Mutating a nanobody against a Fundidesulfovibrio VOC domain protein

The target was a VOC domain-containing protein from Fundidesulfovibrio, possibly one domain of a longer chain.

Target sequence: MSAVSLTPNLMVENVHRAAAFWCGLLGFTFRMGVDSARGFHQALDPGADLVYAQFVSGSCEVMVQRRDSLGGELPLLAGRPTGGAFTLYLQVDDLEALHARLKDAVTTVKGPETAFYGMREWYVTDPDGTVVCLAQPAGA

Its site was mostly helical, taking in H16, R17, A19, A20, C23, G24, L25, R101, D104 and A105, along with strand residue F30 and loop residues N14, L44 and P46. The binder was a 114-residue nanobody, and both chains are numbered sequentially, without an antibody numbering scheme.

Starting nanobody: QVQLVESGGGLVQVGGSLRLSCVVSGSVSVYSIMGWYRQAPGKRREMVADIYADGDTDYAGSVKGRFTISRDNAKKTSYLQMNNVKPEDTGVYYCRLLGYSVYWGQGTQVTVSS

Modelled complex:
Amino acid sequence: MSAVSLTPNLMVENVHRAAAFWCGLLGFTFRMGVDSARGFHQALDPGADLVYAQFVSGSCEVMVQRRDSLGGELPLLAGRPTGGAFTLYLQVDDLEALHARLKDAVTTVKGPETAFYGMREWYVTDPDGTVVCLAQPAGA
Amino acid sequence: QVQLVESGGGLVQVGGSLRLSCVVSGSVSVYSIMGWYRQAPGKRREMVADIYADGDTDYAGSVKGRFTISRDNAKKTSYLQMNNVKPEDTGVYYCRLLGYSVYWGQGTQVTVSS
Repeated sequence: MSAVSLTPNLMVENVHRAAAFWCGLLGFTFRMGVDSARGFHQALDPGADLVYAQFVSGSCEVMVQRRDSLGGELPLLAGRPTGGAFTLYLQVDDLEALHARLKDAVTTVKGPETAFYGMREWYVTDPDGTVVCLAQPAGA
Repeated sequence: QVQLVESGGGLVQVGGSLRLSCVVSGSVSVYSIMGWYRQAPGKRREMVADIYADGDTDYAGSVKGRFTISRDNAKKTSYLQMNNVKPEDTGVYYCRLLGYSVYWGQGTQVTVSS
């Protein structure tokens, strides 16, 4: 058996808040969303009561789903804090430009710093506490 | 070119009210966060309130329940309604537009007098 793809689905409190981070700050593209009446949206409508969205950048995809929708489908998750006990490792094409642009706009957890394995790494949080490592080979 | 123009600052008595406005010229993304920040002399600029395009908000603990941020997407304008003001609210108030880039206004002075 071979895996075909893997996409994180992040529990969020507000899909629009997540889109501000992933699309607004990080430049991902809003591919689609679903509202609370199961309506489909191909562009972000600030007035829509969105429960789910897909954000894409090149081959990278992140899904987000609002707690009430995800917790309704998977009751095990309904009471868990957002953000989880994991990190998302996101390799980017120009970390220093990204840091210069965003350093005062996002919460830094750690870095930027060079890890012993040769990666320049900057750990930030999204609005729901998900830890994202923005990374690039050192010297790139 | 994006420019932010604040208005509505001035002198206000303790316990009084004041409304600040920020008009954005240029494009405003549906992903943008509009906000108000303030700076007292000798202190760092601090967040007061943020508002998302859908109307969702965040407030600093020191202003929660007294200040209200609102946003008119069609007019590209954010508002900060300041009620029950205190001496510690004195400072220069800056509007901010946060998206792919960060833009700041020039600031408007708010002075709370007893």

All structures and outcomes here were computed, not measured. Each mutant was made from, and compared with, the best design so far, called the incumbent.

Checked in silico, Y100Q looked like an upgrade. In the binder's CDR3, the tyrosine had rested against target G27 and R101. Glutamine gave up that packing but kept the backbone hydrogen bonds to target G24 and R101, and binder G99 gained a backbone bond to R101. The main chain seemed to matter more here than the ring. Y100Q was carried forward.

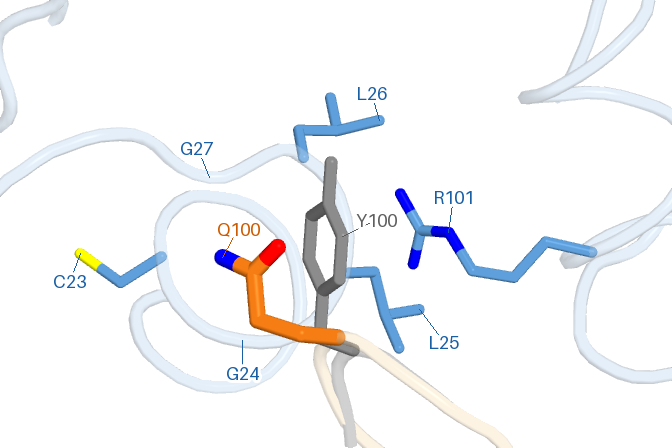
Y100Q near target G24, G27 and R101, with the old side chain gray, the new one orange and target residues blue. In every panel, a dashed line is a polar contact in that particular model; some don't hold up in repeat predictions, and the text doesn't count them.

For D58E, the prediction was weakened binding. This CDR2 position kept its salt bridge to target R17, but binder Y52 lost its hydrogen bond to the same arginine. The longer glutamate may have disturbed an arrangement that suited both partners.

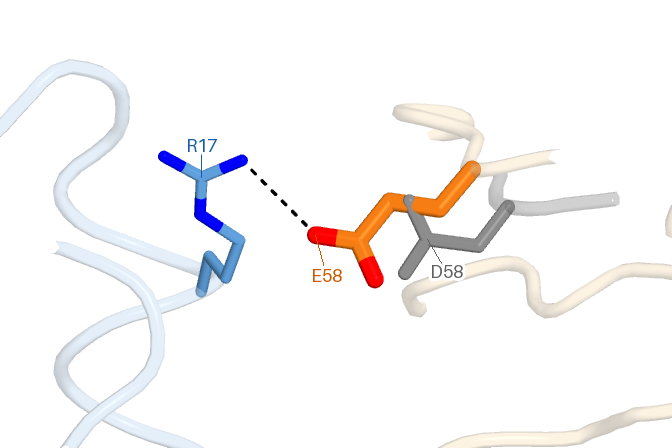
D58E beside target R17.

The S32N/T57A mutant was predicted to associate less readily than the incumbent. Binder position 32, in CDR1, had no stable contact before or after, and position 57, in CDR2, only grazed target R17 either way. The contacts did not explain the decline.

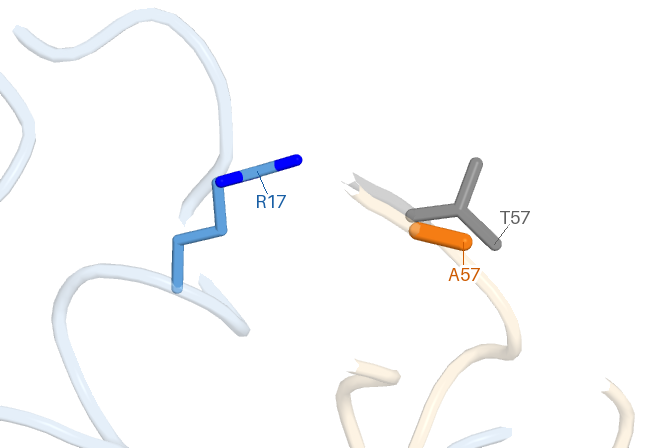
T57A beside target R17.

With Y31F/Y52H, the modelled hold on the target loosened greatly. Binder Y31, in CDR1, had packed against target A19, C23, G24, F30 and L44, while Y52, in CDR2, had lain against R17 and A20 and hydrogen-bonded to R17. The mutant could not be placed reliably, and neither mutation could be blamed alone.

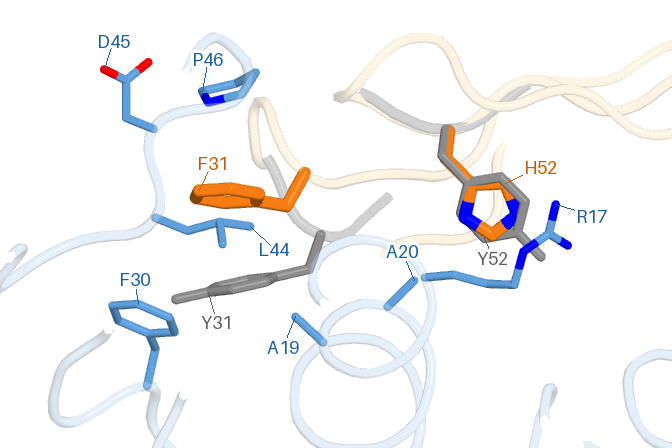
Y31F/Y52H laid onto the earlier design's pose, near target R17, A19, A20, F30 and L44.

Y31L/D58W lowered predicted affinity sharply. It removed both the ring from the nonpolar patch around target F30 and an acid paired with target R17. Either loss might have been costly, but no dependable complex emerged to tell them apart.

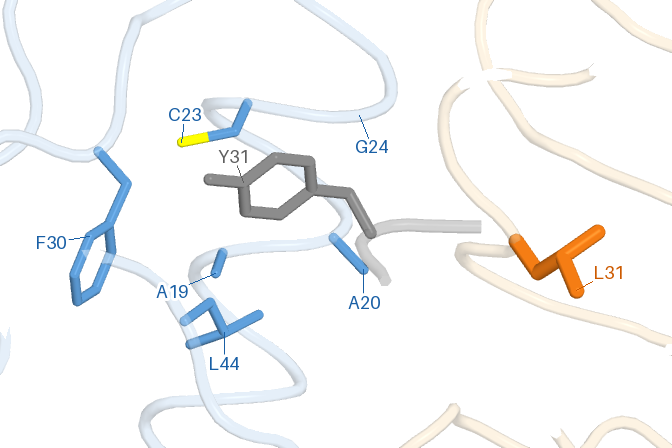
Y31L laid onto the earlier design's pose, near target A19, C23, F30 and L44.

In silico, Q100L looked like a downgrade. Leucine retained the backbone bonds to target G24 and R101, so the contacts offered no explanation. Since glutamine had also outdone tyrosine, a flexible polar side chain may have suited this spot.

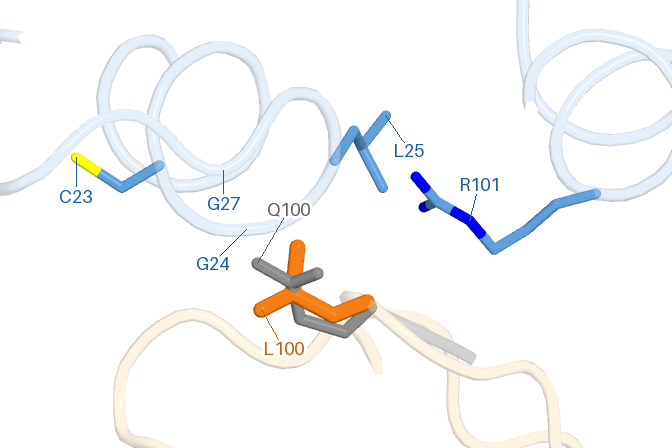
Q100L near target G24 and R101.

The computed verdict on D54V was weaker binding. The CDR2 aspartate had hydrogen-bonded to target N14 and packed against H16 and P46. Valine, whose side chain cannot hydrogen-bond, kept only H16. Binder Y52 also lost its bond to target R17, and binder A53 its packing on P46, suggesting that the aspartate helped position the loop.

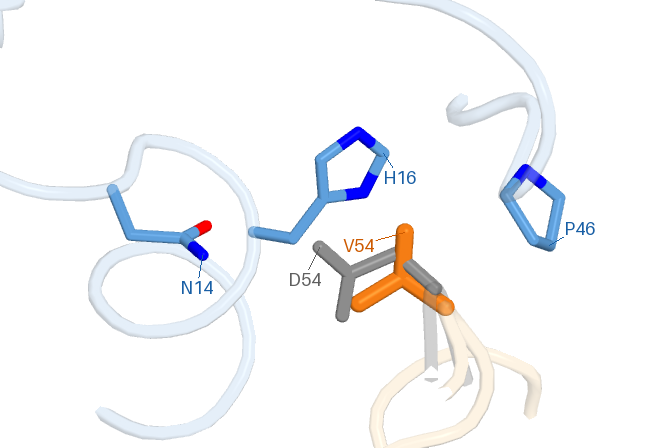
D54V among target N14, H16 and P46.

The L98I mutant was expected to associate about as readily as the incumbent. The CDR3 leucine had packed against target L25 and A105, which isoleucine merely brushed. The backbone bonds from binder G99 to target R101 and from Q100 to G24 disappeared, while binder V102 gained packing on A105, perhaps in compensation. Leucine was retained.

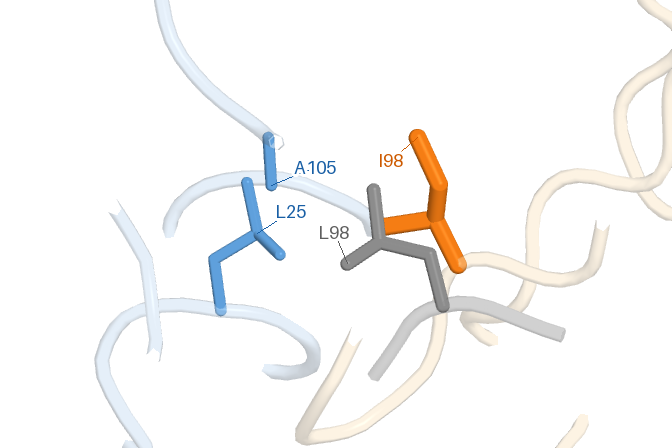
L98I beside target L25 and A105.

With A53V/T57A, the predicted hold tightened. In CDR2, alanine 53 had touched only target P46, whereas valine also reached H16, although binder V30 lost its contact with P46. Position 57 still just skimmed target R17. Fuller nonpolar packing at 53 was a plausible cause, but valine was never tested alone. Both mutations joined Y100Q in the incumbent.

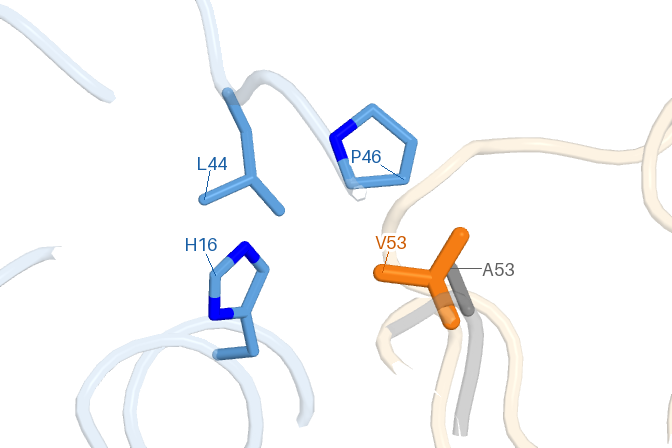
A53V near target H16, L44 and P46.

R96L reduced predicted affinity. The CDR3 arginine had made glancing contact with target D104 and A105, and leucine made no lasting contact. Binder D56 also lost its hydrogen bond to target N14. A positive charge near the acidic D104 may have helped even without a salt bridge.

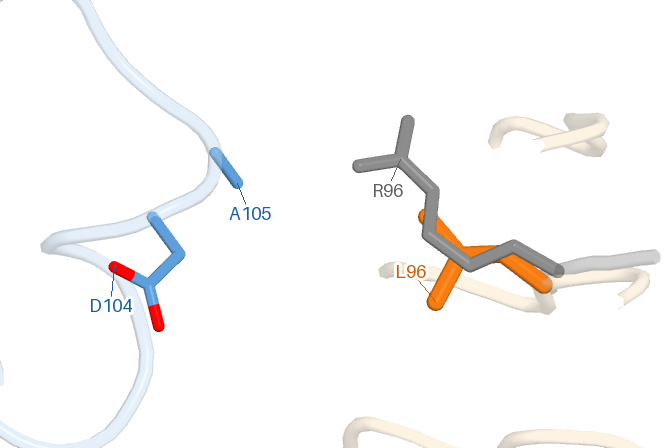
R96L near target D104 and A105.

Checked computationally, Y31V looked like a major downgrade. Valine still touched target A19, C23 and G24 but no longer reached F30 or L44. In CDR2, binder D56 lost its bond to target N14 and D58 its salt bridge to R17. The large ring apparently helped seat the neighboring loop as well as its own.

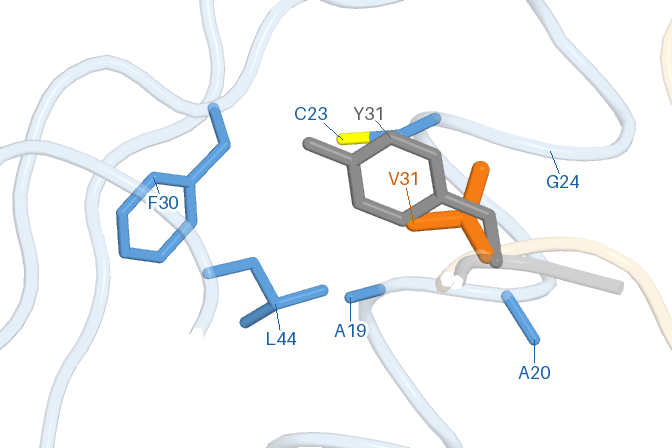
Y31V among target A19, C23, G24, F30 and L44.

For Y31R, the prediction was greatly weakened binding, with no trustworthy pose. Arginine had the length that valine lacked, but its charge was probably ill suited to the nonpolar surface the tyrosine had covered.

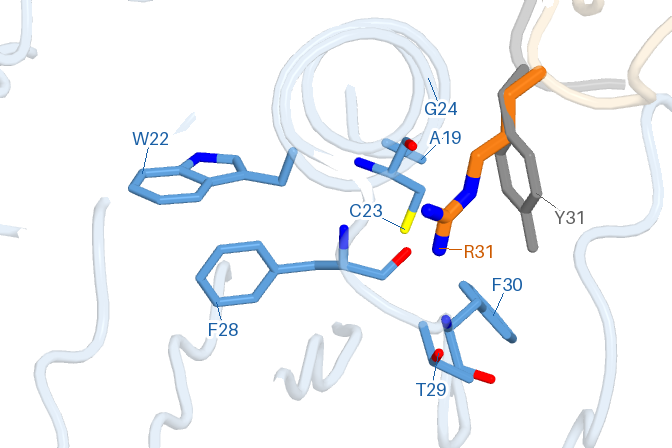
Y31R laid onto the earlier design's pose, near target A19, C23, G24 and F30.

The L98P mutant was predicted to associate far less readily than the incumbent, and its position on the target was uncertain. Leucine had covered target L25 and A105, and isoleucine had been tolerated in its place. Proline constrains the main chain and may have distorted the stretch of CDR3 that bonded to target G24 and R101.

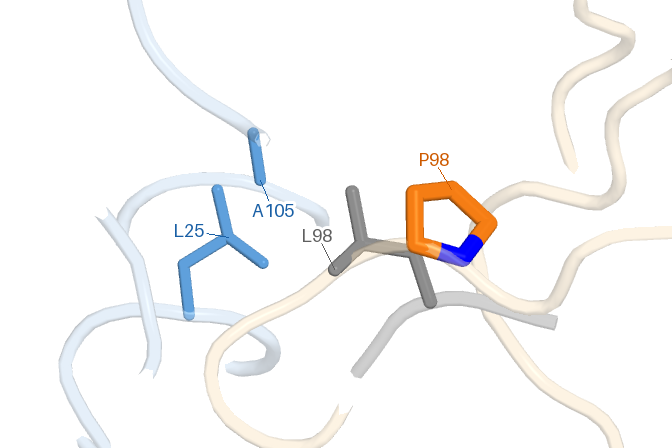
L98P laid onto the earlier design's pose, beside target L25 and A105.

With Y31F/Y52F, the modelled hold loosened greatly. Binder F31 kept the tyrosine's packing except at target G24, and F52 still lay against target R17 and A20 but could not hydrogen-bond to R17. Only the hydroxyls had been removed, so at least one of them apparently mattered, though the pair did not reveal which.

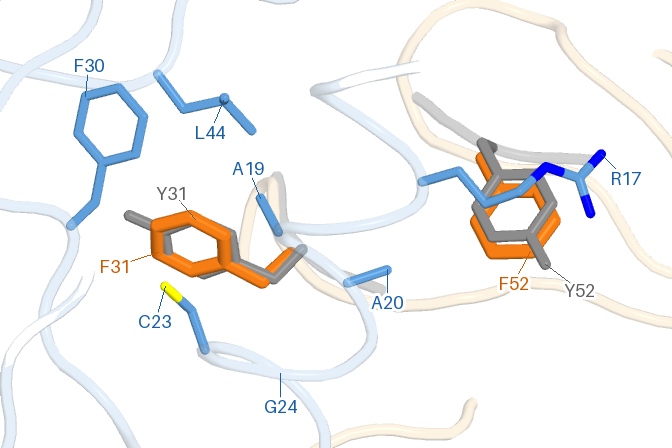
Y31F/Y52F near target R17, A20, G24, F30 and L44.

A57E/V102Y cut predicted affinity steeply and gave no credible pose. Binder A57 had only grazed target R17, and V102, in CDR3, had done the same at target R101. Added charge in the already acidic CDR2 or added bulk in CDR3 might have been responsible, but such faint contacts settled nothing.

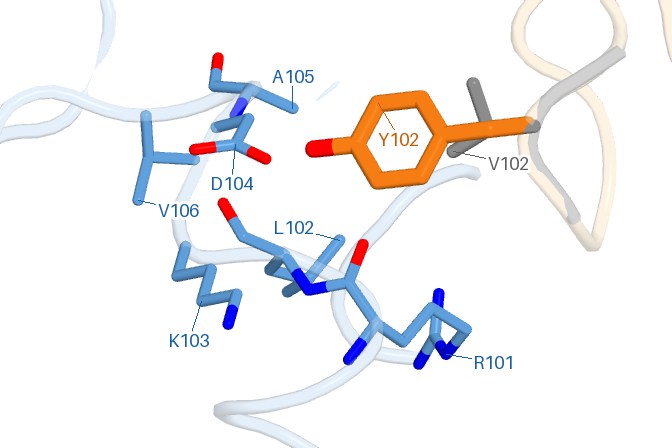
V102Y laid onto the earlier design's pose, near target R101, D104 and A105.

In silico, Y31F/V53L looked like a severe downgrade, and the complex could not be modelled with confidence. Leucine may have fitted poorly where valine had met target H16 and P46. However, every mutant containing Y31F fared badly, so the missing hydroxyl was an equally possible cause.

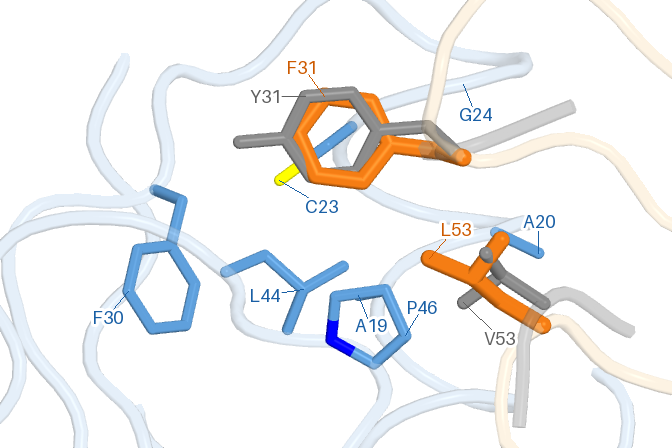
Y31F/V53L near target A19, F30, L44 and P46.

The computed verdict on Y52R/D54T was much weaker binding, without a reliable pose. The binder lost the tyrosine bonded to target R17 and the aspartate bonded to target N14. Arginine at 52 would probably repel R17, although its effect could not be separated from that of the threonine.

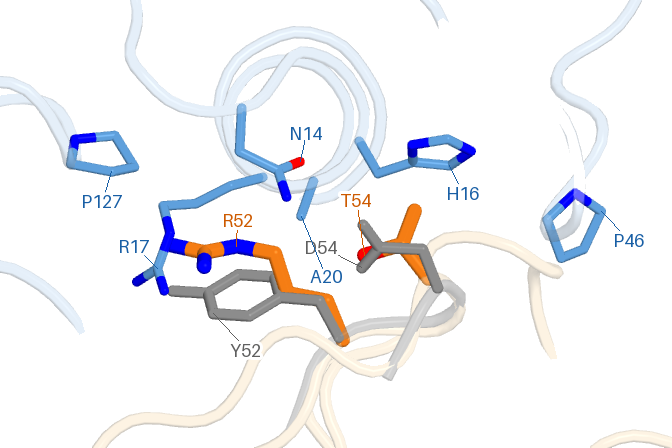
Y52R/D54T laid onto the earlier design's pose, near target N14, H16, R17 and A20.

The best design overall was A53V/T57A/Y100Q. It was predicted to bind far better than the starting nanobody, with moderate confidence in its modelled interface.

Final nanobody: QVQLVESGGGLVQVGGSLRLSCVVSGSVSVYSIMGWYRQAPGKRREMVADIYVDGDADYAGSVKGRFTISRDNAKKTSYLQMNNVKPEDTGVYYCRLLGQSVYWGQGTQVTVSS

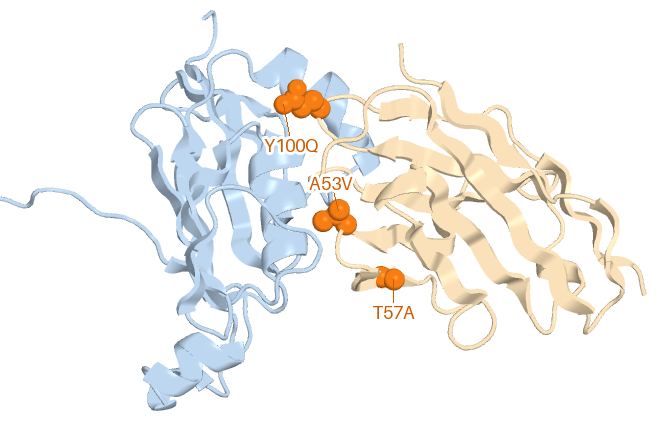
The final complex, with the target pale blue, the binder pale orange and the side chains of A53V/T57A/Y100Q as orange spheres.

Against this target, the predictions favored tyrosine at binder position 31, spanning the nonpolar patch from target A19 to F30 and L44, with binder V30 and I33 packing alongside. In CDR2, they favored a polar network around target N14 and R17, made of Y52 and the short acids D54, D56 and D58. Valine at 53, introduced together with alanine at 57, fitted against target H16 and P46. In CDR3, they favored arginine at 96, leucine or isoleucine at 98 near target L25 and A105, and glutamine at 100, where the backbone met target G24 and R101.

The predictions argued against a small or positively charged residue at 31, stripping the hydroxyls from both Y31 and Y52, and lengthening the acid at 58. They also disfavored nonpolar replacements at 54, 96 and 100, and proline at 98.